# Fitting an antibody to an excisionase family protein

The target is an excisionase family DNA-binding protein from Victivallis, possibly one domain of it: MLLTPEEIKVVKDFLAPAVKNGLLDGRRLNELLKLAASGGESRPEVPEKLYTVKEAAELLGCHPKSIFRYIREGWLGVIKISARSTRIPRTALELFISVK

The starting binder is an antibody Fv: VH: EVQLVESGGGLVQPGGSLRLSCAASGFTISNYLMHWVRQAPGKGLEWVAYINPLADYASYADSVKGRFTISADTSKNTAYLQMNSLRAEDTAVYYCARALGNLLGGSASGEGRIAAYWGQGTLVTVSS VL: DIQMTQSPSSLSASVGDRVTITCRASQSIGNALAWYQQKPGKAPKLLIYSASTLQSGVPSRFSGSRSGTDFTLTISSLQPEDFATYYCQQEYSSPFTFGQGTKVEIK

Computed backbone of the complex, before any changes:
């Protein structure tokens, strides 16, 4: 099933806030839309696991306050689900461990 | 194209104040740690401050704490360094710098603190 | 504060020489170290981050390594454009302190 250029623009416009807020990876979105335009049928890869602050703290063996400190200090990348809701992607935790 | 342009430097007497500006283009400053780094004439680099606009948080070197304030205005895509109670030892070229990695997204954790893109610098001279 | 002790403070070398600059942290900083090159009148340029990761556009003759709290920048074959001052910076915790710098001069 192929998307037209106009359909691709609509999808991009609708999802722009999610890309801006880090809910979606803009490069991955563009790759999926390219496949949809080219006639390739593939399901998007399942997004990587998103951890809550509590889950990330358990994984790293630290207090949740430390997770908030790492975010403040630019140690730990995040995705904003909402203005008050923050998740930590698995790749953020992996990179954190590799540098720390 | 990422560009940073510092302005607002000049000659000021001890005890005076200046506000430095760092106008950013090619990216949105709210998504990056922004740094100020200074270099006294003929001397090495000294980190001064950063702001995390996403977390609304700033950190300062002890030598400037209480006298300098870093801020960001996202509507103007500009970072600022307000310098009060200036001293002769504050004489330096002041650089602003953007972190390598975006604070949002999984890849940011390895790159979010690193000062990677620098402006040309602006000279501050504190002299009687 | 984390002290970064950089050595040597200066060195003289010829084109084609292998150059090694070291930086020691006063405490463990993991791999949180960057190397910068600065030419007179210019802003610093990032060469290496995370101790050993080469920044995009930096020639492969530059490399970084770590042994405990000792970090090394190596230029495998010095080129004319490499005569500059080099700085390490720890990125582990603020204040993000720099080493004192190493000036690499033409012999």
């Amino acid at each position: 099933m192929l998307l037209t250029p106009e359909e691709i623009k609509v999808v991009k416009d609708f999802l722009a806030p999610a890309v801006k807020n880090g809910l979606l990876d803009g490069r991955r979105l563009n790759e999926l839309l390219k496949l949809a335009a080219s006639g390739g049928e593939s399901r998007p890869e399942v997004p990587e696991k998103l951890y809550t602050v509590k889950e990330a703290a358990e994984l790293l063996g630290c207090h949740p306050k430390s997770i908030f400190r790492y975010i403040r200090e630019g140690w730990l990348g995040v995705i904003k689900i909402s203005a008050r809701s923050t998740r930590i992607p698995r790749t953020a935790l992996e990179l954190f461990i590799s540098v720390k | 194209e990422v560009q940073l342009v510092e302005s607002g430097g000049g000659l000021v007497q001890p005890g005076g104040s200046l506000r430095l500006s760092c106008a950013a283009s090619g990216f949105t400053i709210s998504n990056y740690l922004m740094h100020w780094v200074r270099q006294a004439p003929g001397k090495g680099l000294e980190w001064v401050a950063y702001i995390n606009p996403l977390a609304d948080y700033a950190s300062y070197a002890d030598s400037v704490k209480g006298r300098f304030t870093i801020s960001a205005d996202t509507s103007k895509n500009t970072a600022y360094l307000q310098m009060n109670s200036l001293r002769a030892e504050d004489t330096a070229v002041y650089y602003c710098a953007r972190a390598l990695g975006n604070l949002l997204g999984g890849s940011a954790s390895g790159e979010g603190r690193i000062a990677a893109y620098w402006g040309q610098g602006t000279l501050v001279t504190v002299s009687s | 504060d984390i002290q970064m002790t950089q050595s040597p403070s200066s060195l003289s070398a010829s084109v084609g020489d292998r150059v090694t600059i070291t930086c020691r942290a006063s405490q463990s900083i993991g791999n949180a170290l960057a190397w910068y090159q600065q030419k007179p009148g210019k802003a610093p340029k990032l060469l290496i981050y995370s101790a050993s990761t080469l920044q995009s556009g930096v020639p492969s003759r530059f490399s970084g390594s770590r042994s405990g709290t000792d970090f090394t920048l190596t230029i495998s074959s010095l080129q004319p454009e490499d005569f500059a001052t080099y700085y390490c910076q720890q990125e582990y915790s603020s204040p993000f302190t720099f080493g004192q710098g190493t000036k690499v001069e033409i012999k």

Numbering runs sequentially along each chain, without an antibody numbering scheme. All structures and binding effects here are computed, and none is measured.

The site includes target helical residues I71 to E73, a loop from G74 to V78, and a helix bearing A92, L95 and V99. Heavy CDR-H2 meets target R72, CDR-H3 bonds to the backbone of target V78, and the light chain covers target W75 and V99. Each variant is compared with the parent, the best design so far.

## CDR-H3 and the neighbouring light loops

Problem: What follows from N to V at heavy position 102 together with E to S at light position 91?

Solution: The variant comes out ahead in the prediction and becomes the parent. Heavy N102 has no stable contact, whereas valine grazes target G77. Light 91 skims target W75 either way. Heavy L103 and L104 gain packing on target G74 and K80, respectively. Shedding polar groups may help the loops settle, but neither mutation can be credited alone.

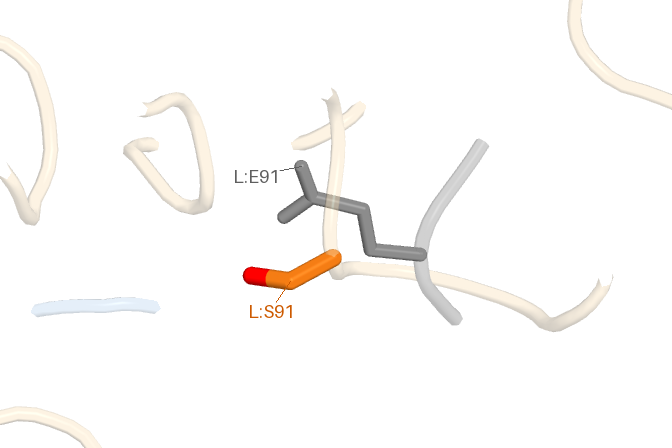
Light E to S at position 91, with no target residue near enough to draw; close-ups show old side chains gray, new ones orange and target residues blue. In every panel, a dashed line is a polar contact in that particular model; only those that persist from model to model count as bonds in the text.

Problem: How does L to I at heavy position 103 fare?

Solution: It is predicted to strengthen binding and is carried forward. The backbone hydrogen bonding with target V78 stays, while packing on target G74 disappears, so contacts do not explain the gain. Isoleucine, branched near its backbone, may favor the extended shape that this pairing needs.

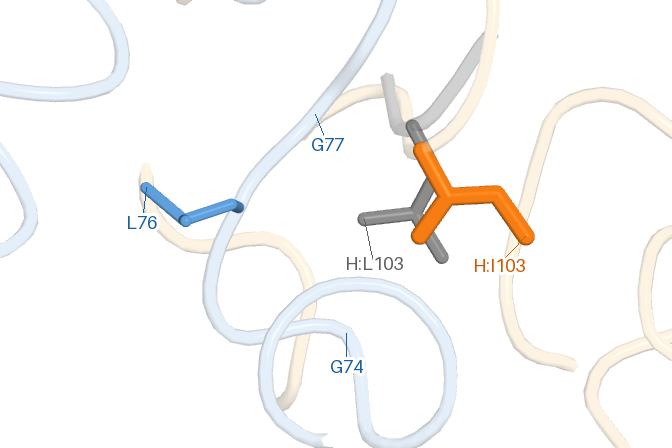
Heavy L to I at position 103, with target G74, L76 and G77.

Problem: What does S to D at light position 50, in CDR-L2, do?

Solution: The variant falls far behind in the prediction. Serine lightly touches target L95 and V99; with aspartate, the model finds no reliable pose. A charge beside these hydrophobic residues probably loses water without gaining a partner.

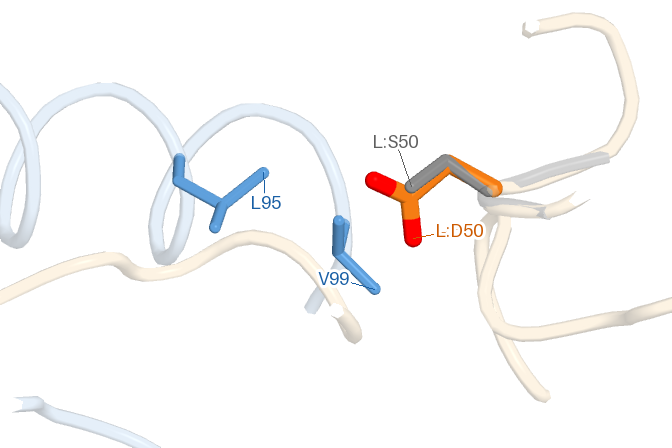
Light S to D at position 50, laid onto the parent's pose, with target L95 and V99.

Problem: What about E to F at heavy position 111?

Solution: This is a poorer predicted binder. Glutamate packs against target V99, and phenylalanine reaches target W75 as well. However, heavy A108 loses its packing on target T91, suggesting that the ring is accommodated at a cost elsewhere in the loop.

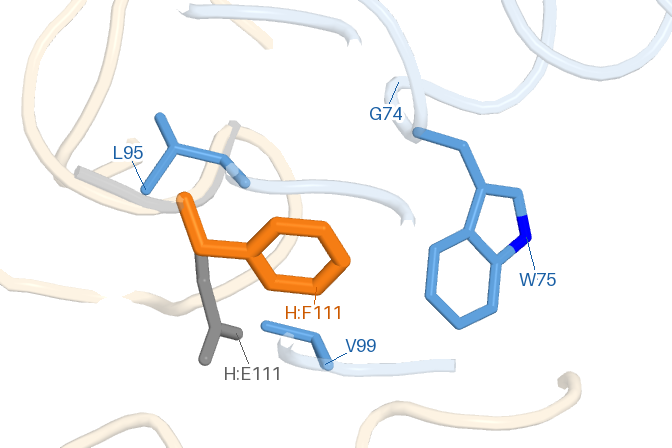
Heavy E to F at position 111, with target G74, W75, L95 and V99.

Problem: How does S to Y at heavy position 107 combine with A to F at light position 32?

Solution: The pair is predicted to be very harmful. Heavy S107 hydrogen-bonds to target E48, and light A32 brushes target W75 and V99. With both enlarged, no convincing complex emerges; either ring could be crowding the interface.

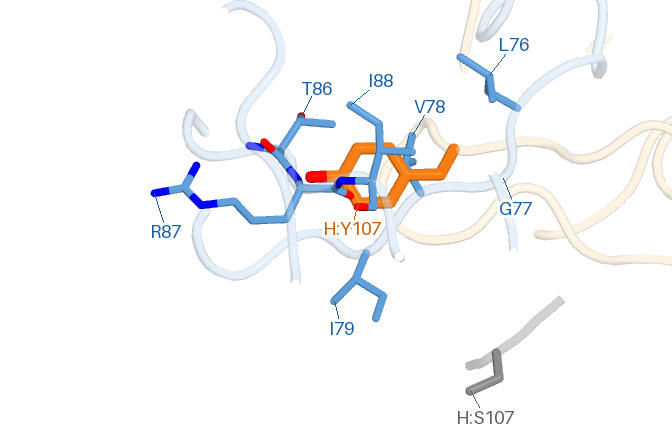
Heavy S to Y at position 107, laid onto the parent's pose, with target L76 to I79 and T86 to I88.

## CDR-H2, CDR-H3 and the light chain

Problem: What happens with A to V at heavy position 55, in CDR-H2?

Solution: It is predicted to weaken binding greatly. Both residues rest against target R72, but with valine the binder shifts and heavy A108 stops packing on target T91. The space seems suited to a single methyl group.

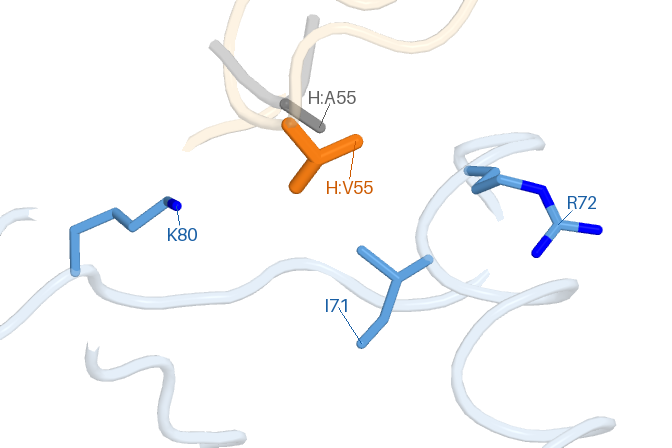
Heavy A to V at position 55, the old binder laid onto the new pose, with target I71, R72 and K80.

Problem: What comes of A to P at heavy position 108 with G to L at heavy position 112?

Solution: The prediction puts this variant far behind, with no dependable pose. Heavy A108 packs on target T91 and hydrogen-bonds to it through the backbone, while heavy G112 grazes target G74. Proline lacks a backbone NH and leucine adds bulk, so either could disrupt the loop.

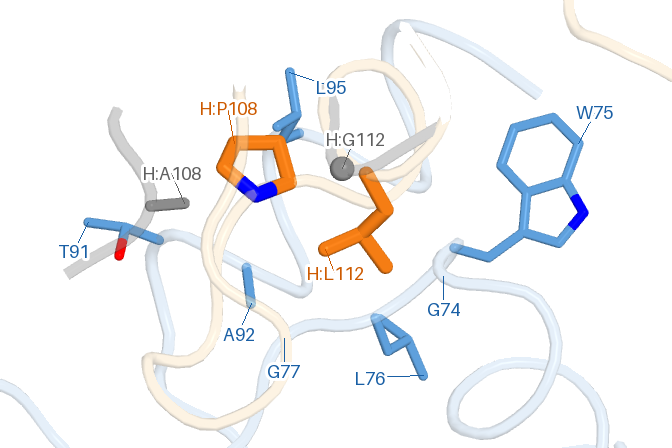
Heavy A to P at position 108 and G to L at position 112, laid onto the parent's pose, with target G74, W75, T91 and L95.

Problem: How do I to V at heavy position 103 and S to I at light position 91 perform together?

Solution: They are predicted to weaken binding. The pairing with target V78 and the faint touch on target W75 persist, but heavy A108 loses its packing on target T91. The contacts do not reveal which mutation is responsible.

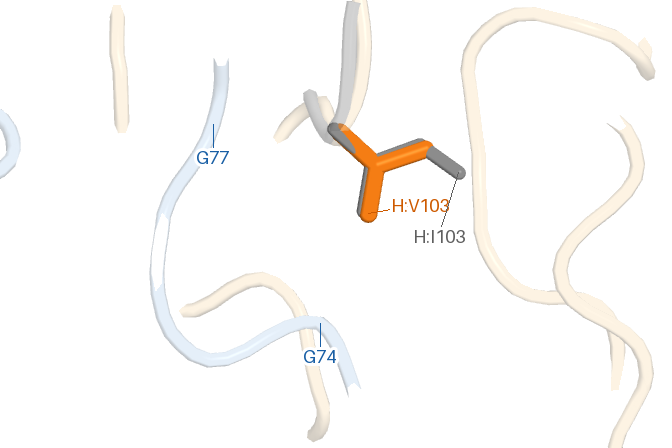
Heavy I to V at position 103, with target G74 and G77.

Problem: What results from I to L at heavy position 103 with S to P at light position 50?

Solution: The variant comes out behind in the prediction. Leucine regains target G74, proline goes beyond serine's light touch to pack on target V99, and heavy E111 reaches target L95. Heavy A108 again loses its T91 packing. Leucine already trails isoleucine here, so proline need not be the cause.

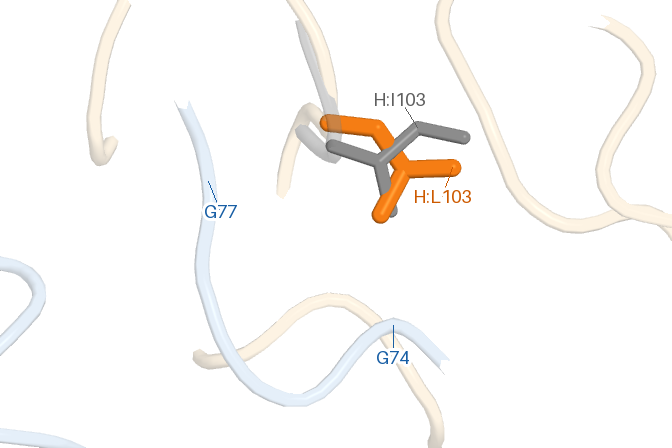
Heavy I to L at position 103, the old binder laid onto the new pose, with target G74 and G77.

Problem: How does S to E at light position 50 fare?

Solution: It makes a much poorer predicted binder. Serine's glancing contacts with target L95 and V99 give way to an unresolved pose. Both acids behave alike, supporting the inference that this hydrophobic patch disfavors negative charge.

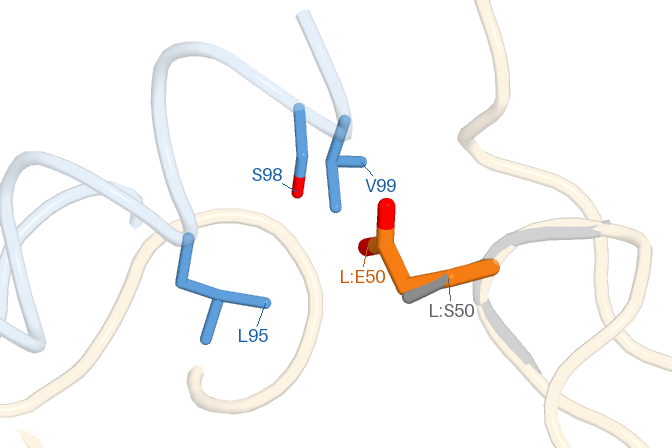
Light S to E at position 50, laid onto the parent's pose, with target L95, S98 and V99.

Problem: What about I to L at heavy position 103 with A to V at heavy position 108?

Solution: The pair is predicted to be harmless but no gain, so the parent stays. Leucine packs on target G74 as heavy L33 lets go of it. Valine keeps alanine's packing on target T91 without the backbone hydrogen bond. It may offset leucine's disadvantage, though it is not tried alone.

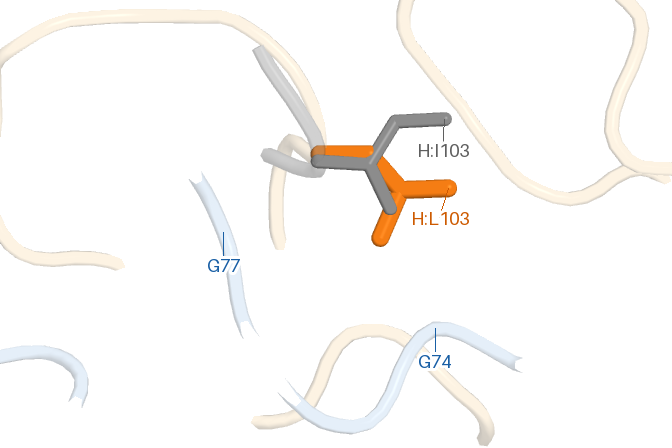
Heavy I to L at position 103, with target G74 and G77.

Problem: What does V to Y at heavy position 102 do?

Solution: It is predicted to weaken binding sharply. Both residues only skim target G77, so contacts leave the drop unexplained. The large ring may fit poorly within the antibody itself.

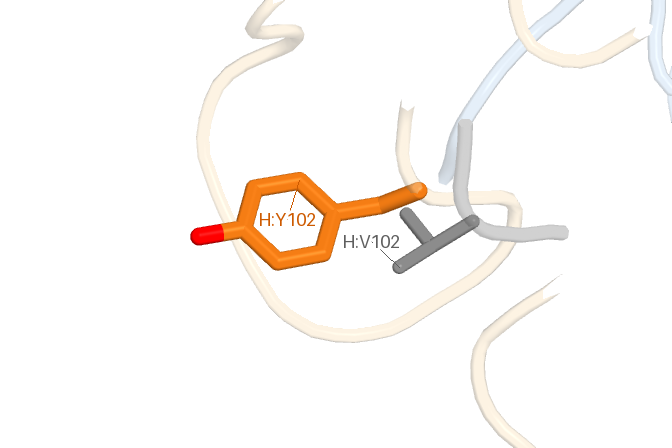
Heavy V to Y at position 102, with no target residue near enough to draw.

Problem: What follows from R to M at heavy position 113?

Solution: The variant lands far behind in the prediction and has no trustworthy pose. Arginine hydrogen-bonds to the backbone of target E73 and lies against target G74 and W75. Methionine can pack but cannot donate that bond, which probably anchors the loop.

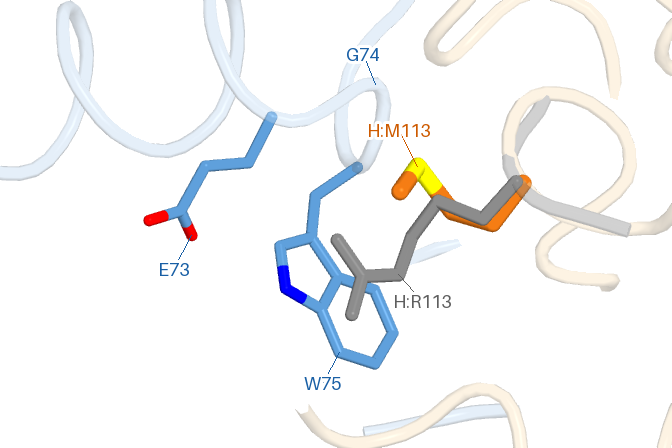
Heavy R to M at position 113, laid onto the parent's pose, with target E73, G74 and W75.

## Around the target's last helix and W75

Problem: How does G to R at light position 30, in CDR-L1, fare?

Solution: It is predicted to be very harmful. Glycine grazes target V99 and K100; arginine grazes only V99, and the binder moves. The heavy chain gains contacts with target R72, G74 and G77 but loses packing on T91 and V99, and light N31 loses its bond to target S98. Bulk, or repulsion from target K100, may drive the shift.

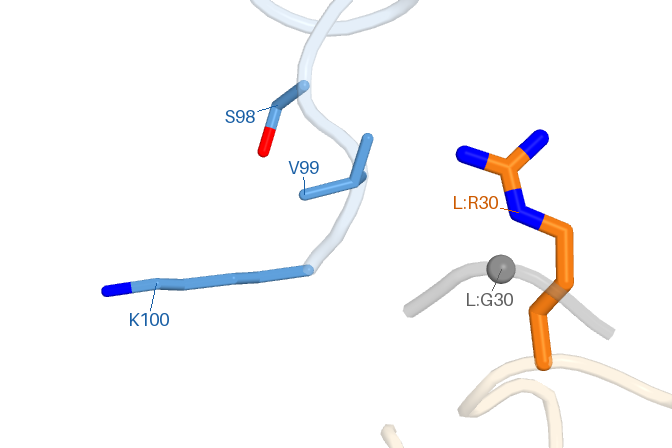
Light G to R at position 30, with target S98, V99 and K100.

Problem: What happens with G to D at heavy position 106?

Solution: This is a far poorer predicted binder, which the model cannot place reliably. Glycine brushes target I79 and P89. Aspartate may lack room, or impose charge on a nonpolar spot.

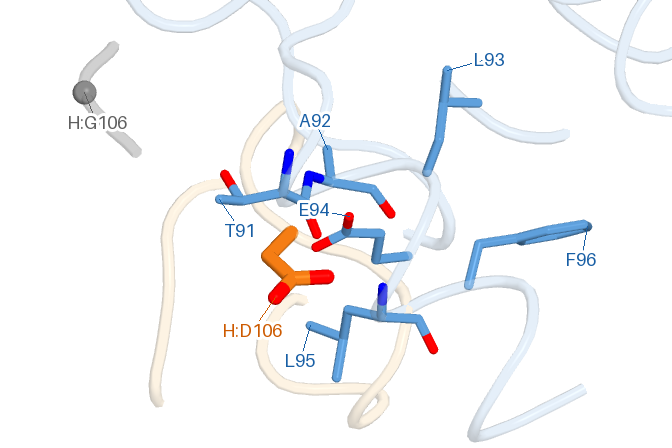
Heavy G to D at position 106, laid onto the parent's pose, with target T91 to F96.

Problem: What comes of N to D at light position 31 with Y to W at light position 92?

Solution: Together they are predicted to weaken binding severely, leaving the pose uncertain. Light N31 bonds to the backbones of target S98 and V99 and packs on V99; light Y92 packs on target W75. Aspartate lacks asparagine's side-chain donor and tryptophan needs more room, but their effects cannot be separated.

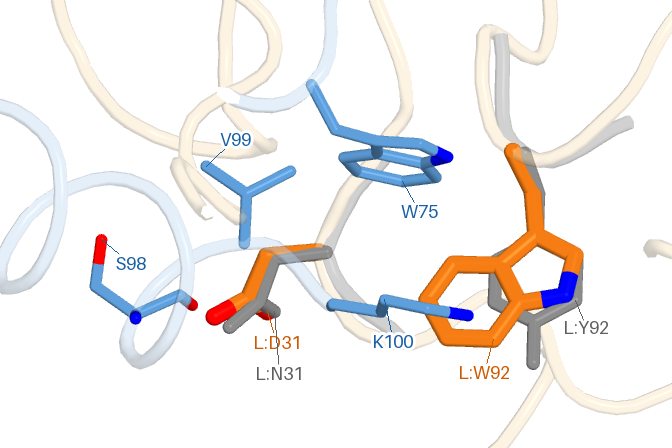
Light N to D at position 31 and Y to W at position 92, laid onto the parent's pose, with target W75, S98, V99 and K100.

Problem: What does Y to P at light position 92 do?

Solution: The variant comes out far behind in the prediction, without a settled pose. Proline removes the aromatic ring that rests on target W75 and constrains the CDR-L3 backbone; both probably matter.

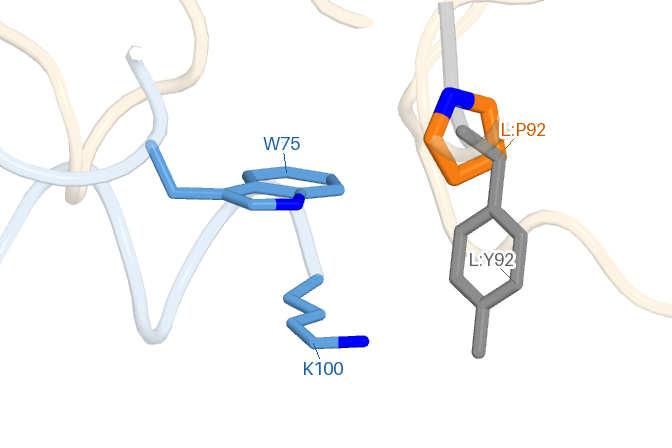
Light Y to P at position 92, laid onto the parent's pose, with target W75 and K100.

## The whole interface

The best design carries N to V at heavy position 102, L to I at heavy position 103 and E to S at light position 91. It comes out far ahead of the start in the prediction, with moderate confidence in its interface.

Its sequence is: VH: EVQLVESGGGLVQPGGSLRLSCAASGFTISNYLMHWVRQAPGKGLEWVAYINPLADYASYADSVKGRFTISADTSKNTAYLQMNSLRAEDTAVYYCARALGVILGGSASGEGRIAAYWGQGTLVTVSS VL: DIQMTQSPSSLSASVGDRVTITCRASQSIGNALAWYQQKPGKAPKLLIYSASTLQSGVPSRFSGSRSGTDFTLTISSLQPEDFATYYCQQSYSSPFTFGQGTKVEIK

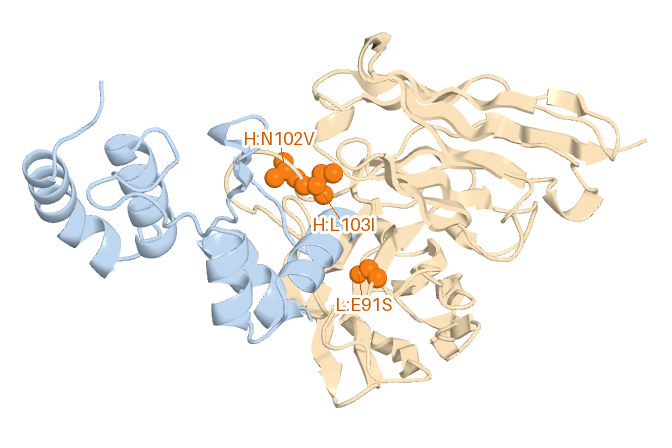
The final complex, target pale blue and binder pale orange, with side chains that differ from the start as orange spheres.

The predictions favor a CDR-H3 that pairs with the backbone of target V78 through heavy 103 and 105, with isoleucine at 103 and valine over tyrosine at 102. They favor a long hydrogen-bond donor, heavy R113, at target E73 and an aromatic ring, light Y92, on target W75. Heavy N52 and light N31 supply amides that bond to the target backbone at I71 and R72, and at S98. A compact residue at heavy 108 packs on target T91, a contact that several poorer variants lose.

The predictions also favor keeping alanine at heavy 55 and glycine at heavy 106 and light 30. They disfavor acids at light 50 beside target L95 and V99, and added bulk that gains a local contact while unseating others.